The target is a beta-glucosidase from Flavobacteriaceae.

Target sequence: MSYTDYQYSNLKIKSKIDINDERFSVSLKVKNIGDMDGTEIVQLYMSPIDKASTQKPIQLKGFERVELKTGEEKILTFNVSPEQFVQYKNNKWIVESGKYQLKIGASSTDIRLEGVIELKGKDVILENGRDVFFTMNKTK

Starting nanobody, with each chain numbered sequentially: EVQLVESGGGLVQTGDSLRLSCAASGSTFGIVLAAWFRQAPGKQRELVARVWSSGSTDYADFAKVRFTISRDTAKQTVYLQMSSLRPEDTAVYYCAVIRRFKVYWGQGTQVTVSS

Folding the sequences together gives this model.
């Protein structure tokens, strides 16, 4: 819980990401616009846009702690992996191509910035390093 | 490569609690998700709970009230605390992790709940 106010601005993301990339960056500026020094926990949430469900749970995918003196601003960078978009469907772990909503805020109910990214490429079915359910997968 | 070892299973009675552990070793940097699954005899494997690298959790409906997933990043261990166990919870419980677009599975630990 902070005792001061923060302004979020200047969201920078690539609009299109190769689904096979190991990671990509999401950056923003955070400024302490209050009258006390403080610490803000900046949270990144993601959800799919173009997939079958009509409602997707907002889900925390990362957070960064930032200490800011009064009037101070800093650039924060989240390193995100397309793997974090993985879903379990039809007995497979899959990262689906398509559009995803990013939301950045102080909590799930206090969203300050929003953006959209697109994972480009073919859907990725994750490899099994050790497949204890191999027989079950074959029956489908 | 990641190796997973589950432990903490066993024979318990209806109403008991049990904590399962899943210790990860090997190349564990970059694990984005850890999960517990279970498989009862003659049934398909089902997701019980998962925890993301952010700490966010998801639960199957049957587990939402009675089970808690957590992780200890210093020990590279994922836990499943199970309470108010029922005979229907009898299954082999498996942990899984996702790293670099690959899923790694443990060998499983048996949980048997008697009436």
């Amino acid at each position: 819980m902070s005792y001061t106010d923060y302004q979020y601005s200047n969201l920078k993301i690539k609009s299109k990401i190769d689904i096979n990339d190991e990671r990509f960056s999401v950056s923003l500026k955070v400024k302490n616009i209050g009258d006390m020094d403080g610490t803000e926990i900046v949270q990144l949430y993601m959800s799919p846009i173009d997939k079958a469900s009509t409602q997707k749970p907002i889900q925390l995918k990362g957070f960064e702690r930032v200490e800011l003196k009064t009037g101070e601003e800093k650039i924060l960078t989240f390193n995100v992996s397309p793997e974090q978009f993985v879903q379990y469907k039809n007995n497979k772990w899959i990262v689906e191509s398509g559009k995803y909503q990013l939301k950045i805020g102080a909590s799930s109910t206090d969203i300050r910035l929003e953006g959209v990214i697109e994972l480009k490429g073919k859907d990725v079915i994750l490899e099994n390093g050790r497949d204890v359910f191999f027989t079950m997968n074959k029956t489908k | 490569e990641v190796q997973l070892v589950e432990s903490g299973g066993g024979l318990v009675q209806t109403g008991d609690s049990l904590r399962l552990s899943c210790a990860a070793s090997g190349s564990t940097f970059g694990i984005v998700l850890a999960a517990w699954f279970r498989q009862a005899p003659g049934k398909q494997r089902e997701l019980v709970a998962r925890v993301w690298s952010s700490g966010s959790t998801d639960y199957a409906d049957f587990a939402k009230v009675r089970f808690t997933i957590s992780r200890d990043t210093a020990k590279q261990t994922v836990y499943l605390q199970m309470s108010s166990l029922r005979p229907e919870d009898t299954a082999v419980y498996y942990c899984a992790v996702i790293r670099r677009f690959k899923v790694y599975w443990g060998q499983g630990t048996q949980v048997t709940v008697s009436s």

Every structure and outcome here is computed rather than measured, so real binding may differ.

Would L33H, in CDR1, likely compromise the nanobody's hold on the target? Yes, it is predicted to compromise it severely. In the template, meaning the best design so far, L33 rests against target W93. With histidine there, no reliable binding arrangement emerges. A polar ring may be a poor substitute for leucine beside this tryptophan, and the template keeps L33.

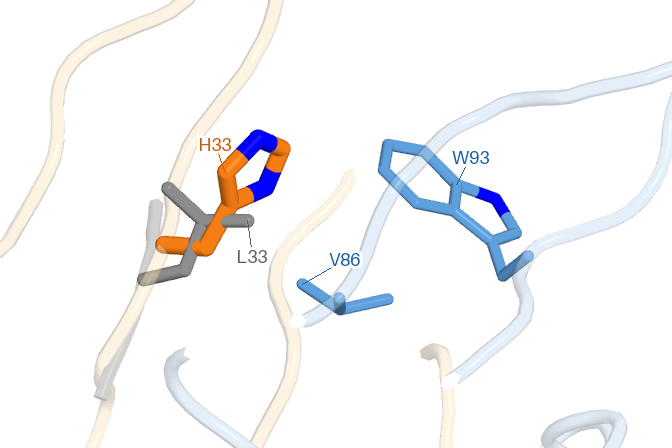
L33H near target V86 and W93, with the old side chain in gray, the new one in orange and target residues in blue. Throughout, dashed lines are the polar contacts of just the one model drawn; the discussion ignores those that don't recur across predictions.

Is the interaction likely to be reinforced by D58R, in CDR2? No, it is likely left as is. D58 hydrogen-bonds to target Q59, whereas arginine only grazes target Q55, K56 and Q87. Binder W52 loses its contacts with target Q59, Q84 and V86, while binder A35 and R50 settle against target W93 and binder L47 meets target Y88. These changes may offset one another, and D58 stays.

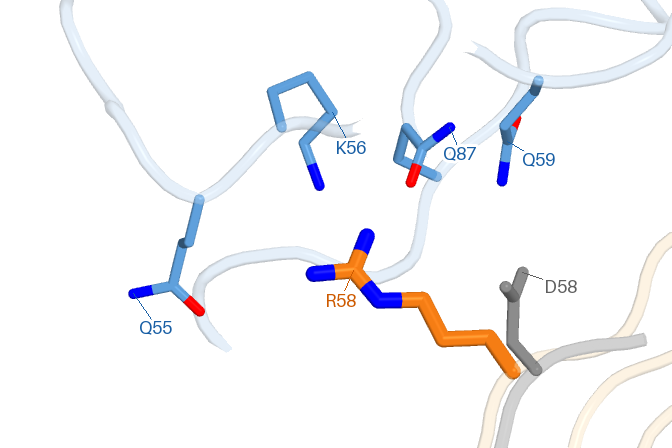
D58R with target Q55, K56, Q59 and Q87.

How is the thermodynamic favourability of binding affected by R100H, in CDR3? It is predicted to go up. R100 forms a salt bridge with target E22 and a backbone hydrogen bond to target E83. Histidine keeps only the backbone bond. The salt bridge therefore seems dispensable, although the contacts do not explain the gain. This mutant becomes the template.

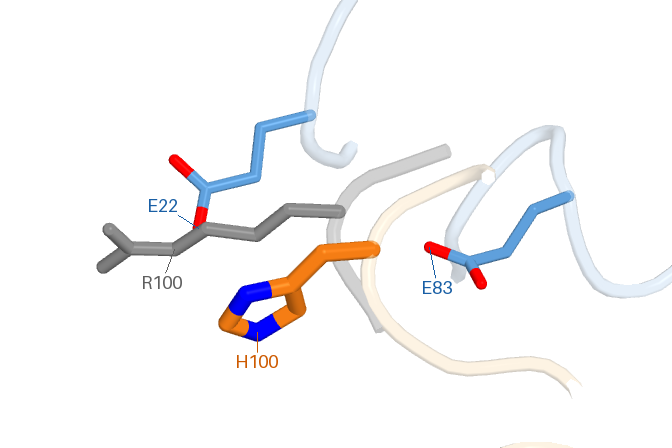
R100H with target E22 and E83.

Would S54D, in CDR2, likely loosen the binder's grip? Yes, it would probably loosen it greatly. S54 hydrogen-bonds to the backbone of target L60 and nestles against L60 and K61, while aspartate merely brushes L60. Serine's hydroxyl can donate a hydrogen bond and a charged carboxylate cannot, which may make aspartate a poorer partner for this strand. The swap is dropped.

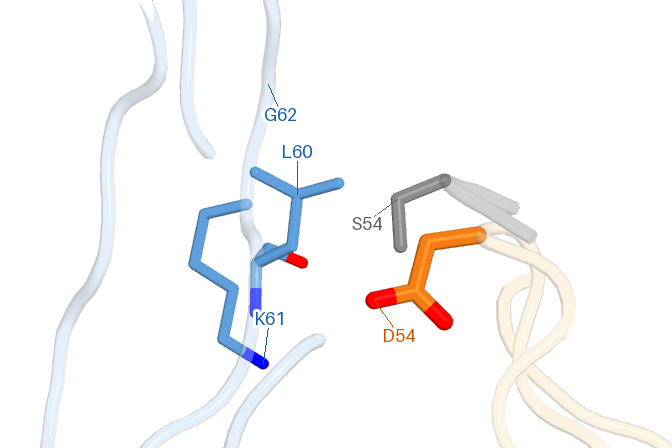
S54D with target L60, K61 and G62.

Is the interaction likely to be strengthened by R50Q, in CDR2? Yes, it is likely strengthened. R50 makes only glancing contact with target Q55, V86, Q87 and Y88, and glutamine is similarly loose beside target Q55 and W93. No new bond accounts for the improvement, but removing a long, charged side chain with no partner may ease the approach to this uncharged patch. R50Q joins R100H in the template.

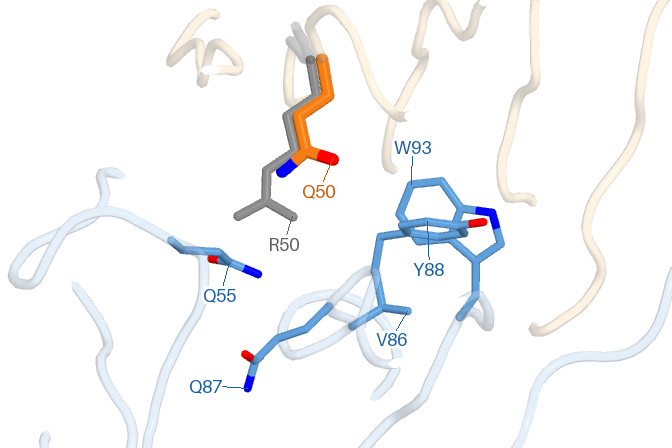
R50Q with target Q55, V86, Q87, Y88 and W93.

How does the favourability of binding respond to V103T, in CDR3? It is expected to be essentially unaffected. V103 lies against target W93 and L126, and its backbone pairs with those of target E127 and G129. Threonine, similar in shape, preserves all this and adds a hydrogen bond to target N128, but binder W105 loses its own bond to N128. The exchange appears even, so V103 remains.

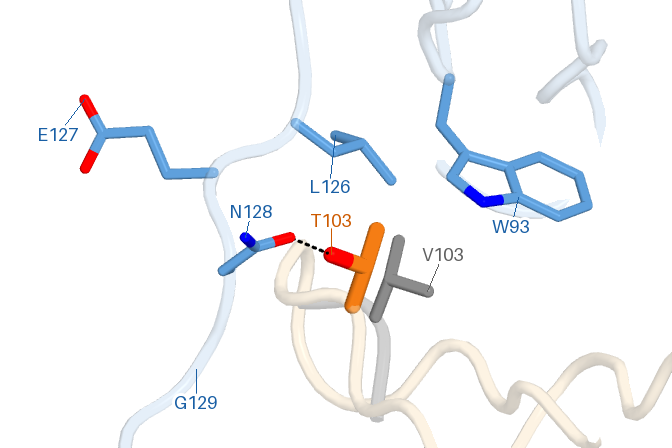
V103T with target W93, L126, E127, N128 and G129.

Would V103I likely compromise the hold on the target? Unlikely; the hold probably stays the same. Isoleucine retains valine's packing and backbone bonds and also reaches target E127, while binder D58 picks up contact with target Q55. Valine, threonine and isoleucine all branch at the beta carbon and suit an extended backbone, which may be why they are interchangeable here. The template is unchanged.

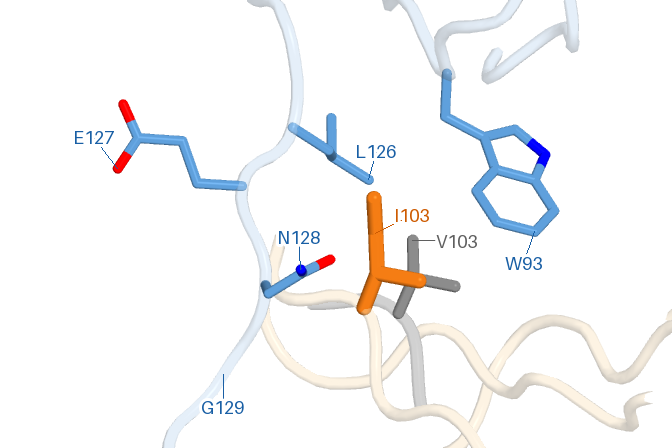
V103I with target W93, L126, E127, N128 and G129.

Is the interaction likely to be reinforced by H100K, in CDR3? No, it is likely left much as it is. Like histidine, lysine hydrogen-bonds to target E83 through its backbone, and it forms no salt bridge with target E22. Since lysine is tolerated, positive charge alone is unlikely to explain arginine's poorer showing. H100 is retained.

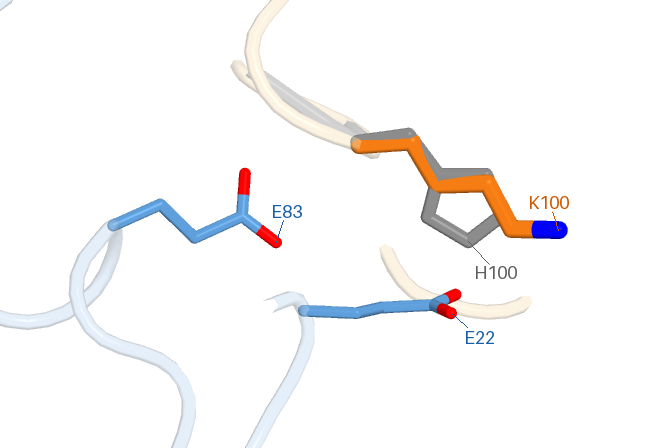
H100K with target E22 and E83.

What does D58H, in CDR2, do to the favourability of binding? It is predicted to lower it. The hydrogen bond from D58 to target Q59 disappears, and histidine finds no stable partner. Binder S56 also loses its bond to Q59, framework Q44 loses its bond to target N91, and binder W52 leaves target V86. In return, W52 bonds to the backbone of target Q84 and binder I98 meets target E83. Arginine gave up the same bond at position 58 without a net cost on an earlier template, so the wider rearrangement may matter more than that bond alone. D58 stays.

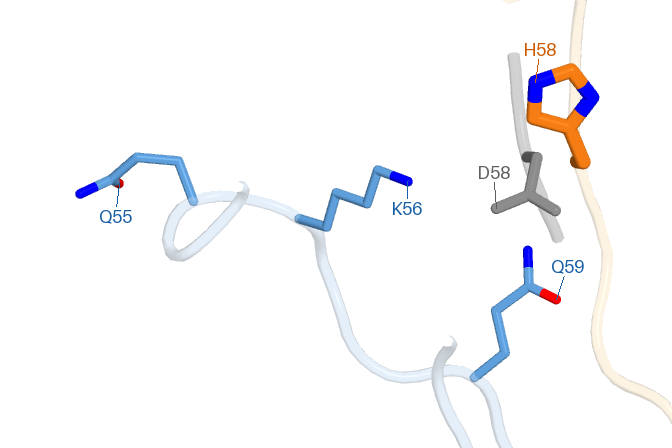
D58H with target Q55, K56 and Q59.

Would L33M, in CDR1, likely weaken the binder's hold? Yes, it would probably weaken it. Methionine still leans on target W93, as leucine does, but nearby binder A35 loses its contact with that ring. With both histidine and methionine faring worse, the site seems to favour leucine's compact, branched shape as well as its hydrophobicity. The template keeps L33.

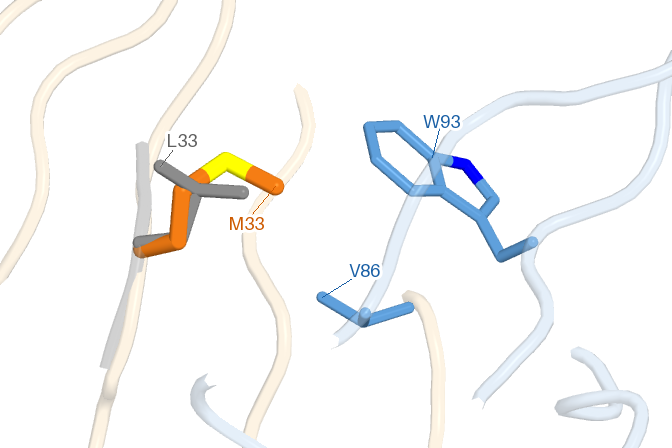
L33M with target V86 and W93.

Is the interaction likely to be reinforced by S56Y, in CDR2? No, it likely stays about as strong. S56 hydrogen-bonds to target Q59, whereas tyrosine bonds to the backbone of target P57 and lies along target I58 and Q59. Binder W52 trades its packing against target Q84 and V86 for contact with I58 and a bond to the Q84 backbone. Binder L47 reaches target Y88, but binder S54 loses its bond to target L60. The larger ring seems to redistribute contacts without a net benefit, and the swap is not kept.

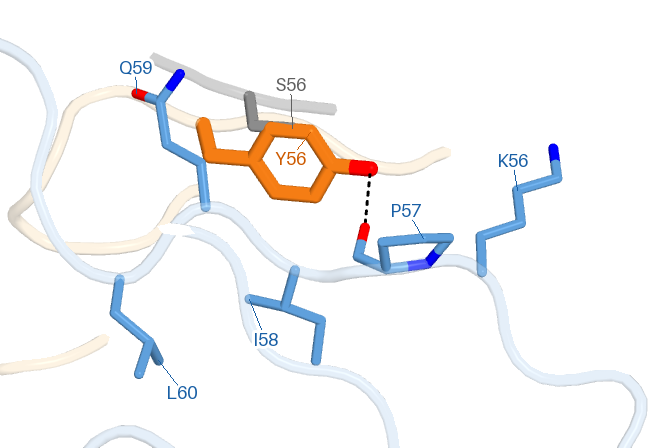
S56Y with target K56, P57, I58, Q59 and L60.

How is the favourability of binding affected by W52F+S54D, both in CDR2? It is predicted to fall sharply. W52 spans target Q55, Q59, Q84 and V86, while phenylalanine meets only target K56. Aspartate at 54 gives up serine's bond to the target L60 backbone and just skims L60, K61 and G62. Binder D58 also loses its bond to target Q59. CDR2 appears to lose much of its footing, though this mutant alone cannot apportion the blame. Neither swap is kept.

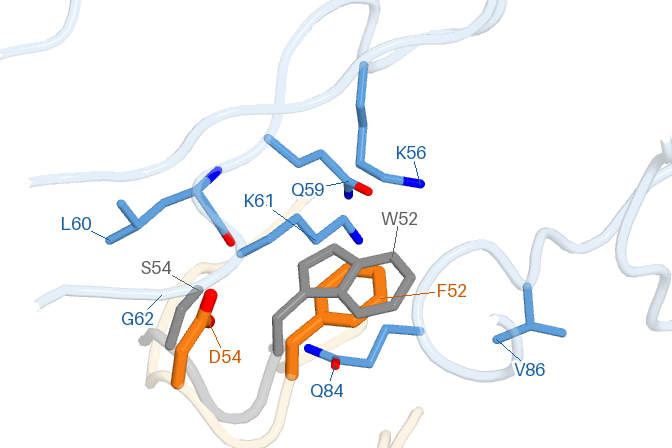
W52F+S54D with target K56, Q59, L60, K61, G62, Q84 and V86.

Would S54D alone likely compromise the hold, now that the template carries R50Q? Yes, it likely compromises it here too. Aspartate touches target K61 and bonds to its backbone, but serine's bond to target L60 is gone, as are the bonds from binder Q44 to target N91 and binder D58 to target Q59. Added packing by binder I98 against target E83, and by binder F101 against target V124 and L126, apparently cannot compensate. The loss is smaller than with W52F+S54D, suggesting that phenylalanine adds to the damage in that pair. S54 remains.

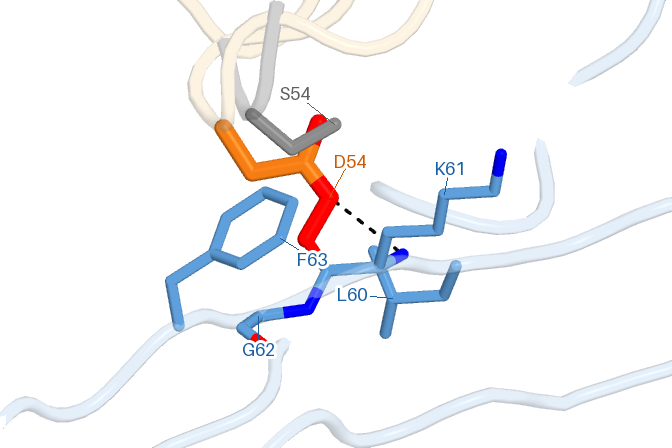
S54D with target L60, K61, G62 and F63.

Is the interaction likely to be reinforced by W52Q+F101W, in CDR2 and CDR3 respectively? Yes, it is likely reinforced. Glutamine at 52 replaces tryptophan's broad packing with hydrogen bonds to target Q59 and K61. Tryptophan at 101 keeps phenylalanine's contacts with target P82 and E83, including the backbone hydrogen bond, and extends to target V95 and V124. Binder D58 gains contact with target Q55 and K56, and binder I98 with target E83. A polar amide plausibly suits the first site and a larger ring the hydrophobic second one, but neither swap is tested alone. Both enter the template.

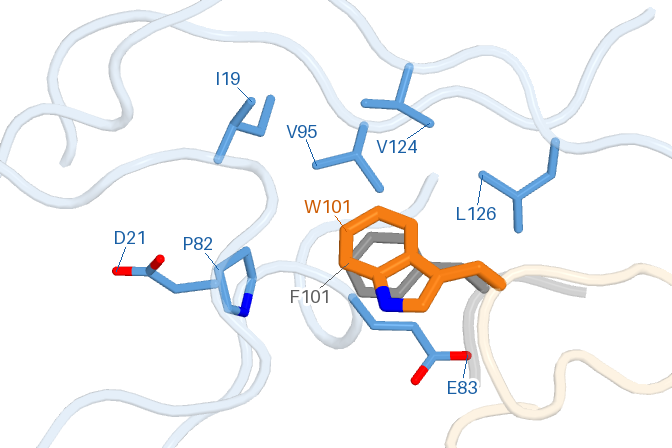
F101W with target I19, D21, P82, E83, V95, V124 and L126.

What happens to the favourability of binding with V32A+Y104V, in CDR1 and CDR3 respectively? It is expected to drop steeply. Alanine still touches target E83, as V32 does, but valine at 104 has no lasting contact to replace tyrosine's with target G129. In CDR2, binder T57 and D58 lose their hydrogen bonds with target K56, and D58 slips off target Q55. Shrinking both side chains may unsettle how the whole nanobody sits, although their separate effects are unknown. Both swaps are discarded.

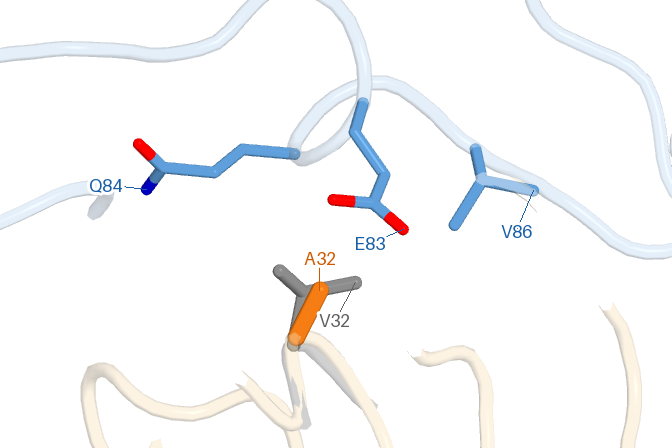
V32A with target E83, Q84 and V86.

Would V32Y+S54E, in CDR1 and CDR2 respectively, likely compromise the binder's grip? Yes, the grip would probably slacken. Tyrosine at 32 keeps valine's contact with target E83 and adds Q84. Glutamate at 54 still lies against target L60 and K61 but lacks serine's bond to the L60 backbone. Binder D58 also loses its packing with target K56 and its bond to target Q59. The result fits the poor showing of aspartate at 54, though tyrosine may contribute too. The template stands.

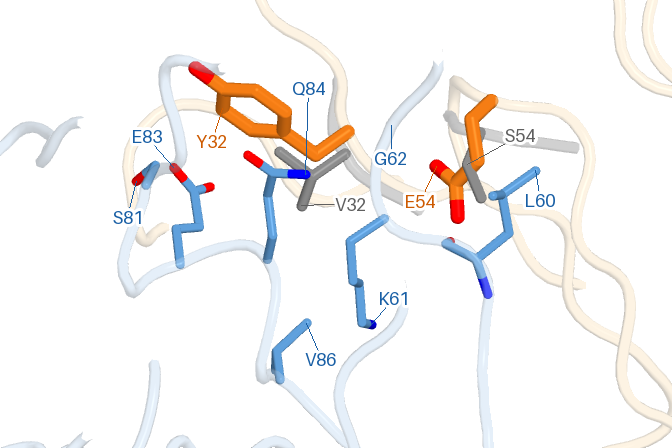
V32Y+S54E with target L60, K61, G62, S81, E83, Q84 and V86.

Is the interaction likely to be reinforced by T57V, in CDR2? No, it is likely left as is. Threonine and valine both hydrogen-bond to target K56 through their backbone, so the hydroxyl seems unnecessary. Binder D58 loses its packing against K56 with little apparent consequence, and T57 is retained.

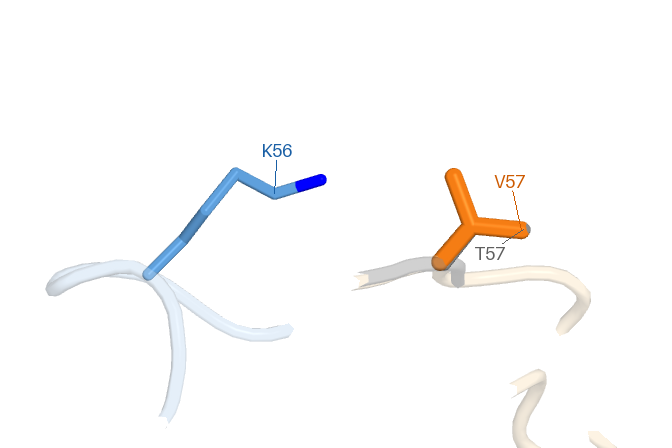
T57V with target K56.

The best design overall carries R50Q+W52Q+R100H+F101W. It is predicted to bind far better than the starting nanobody, with a confidently modelled interface.

Final sequence: EVQLVESGGGLVQTGDSLRLSCAASGSTFGIVLAAWFRQAPGKQRELVAQVQSSGSTDYADFAKVRFTISRDTAKQTVYLQMSSLRPEDTAVYYCAVIRHWKVYWGQGTQVTVSS

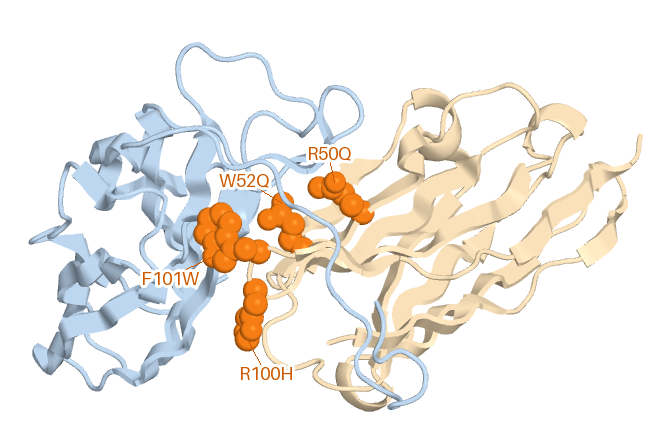
The final complex, with the target in pale blue, the binder in pale orange and side chains that differ from the start as orange spheres.

The predictions favour a binder that covers target W93 with hydrophobic side chains, here L33, A35, F37, I98 and V103. Leucine is preferred at 33, while 103 accepts any of the beta-branched residues as its backbone pairs with target E127 and G129. Position 100 bonds to target E83 through its backbone and does better with histidine or lysine than with arginine, needing no salt bridge to target E22.

Along target Q59 to K61, the predictions favour small or neutral hydrogen-bonding side chains: serine at 54, and glutamine at 52 when combined with a tryptophan at 101 that reaches target V95 and V124. Glutamine is also preferred to arginine at nearby 50. Aspartate at 58 is a sound choice beside target K56 and Q59, while 56 and 57 tolerate the changes tried.

The swaps to avoid are histidine or methionine at 33, histidine at 58 and aspartate at 54, along with the pairs W52F+S54D, V32Y+S54E and V32A+Y104V.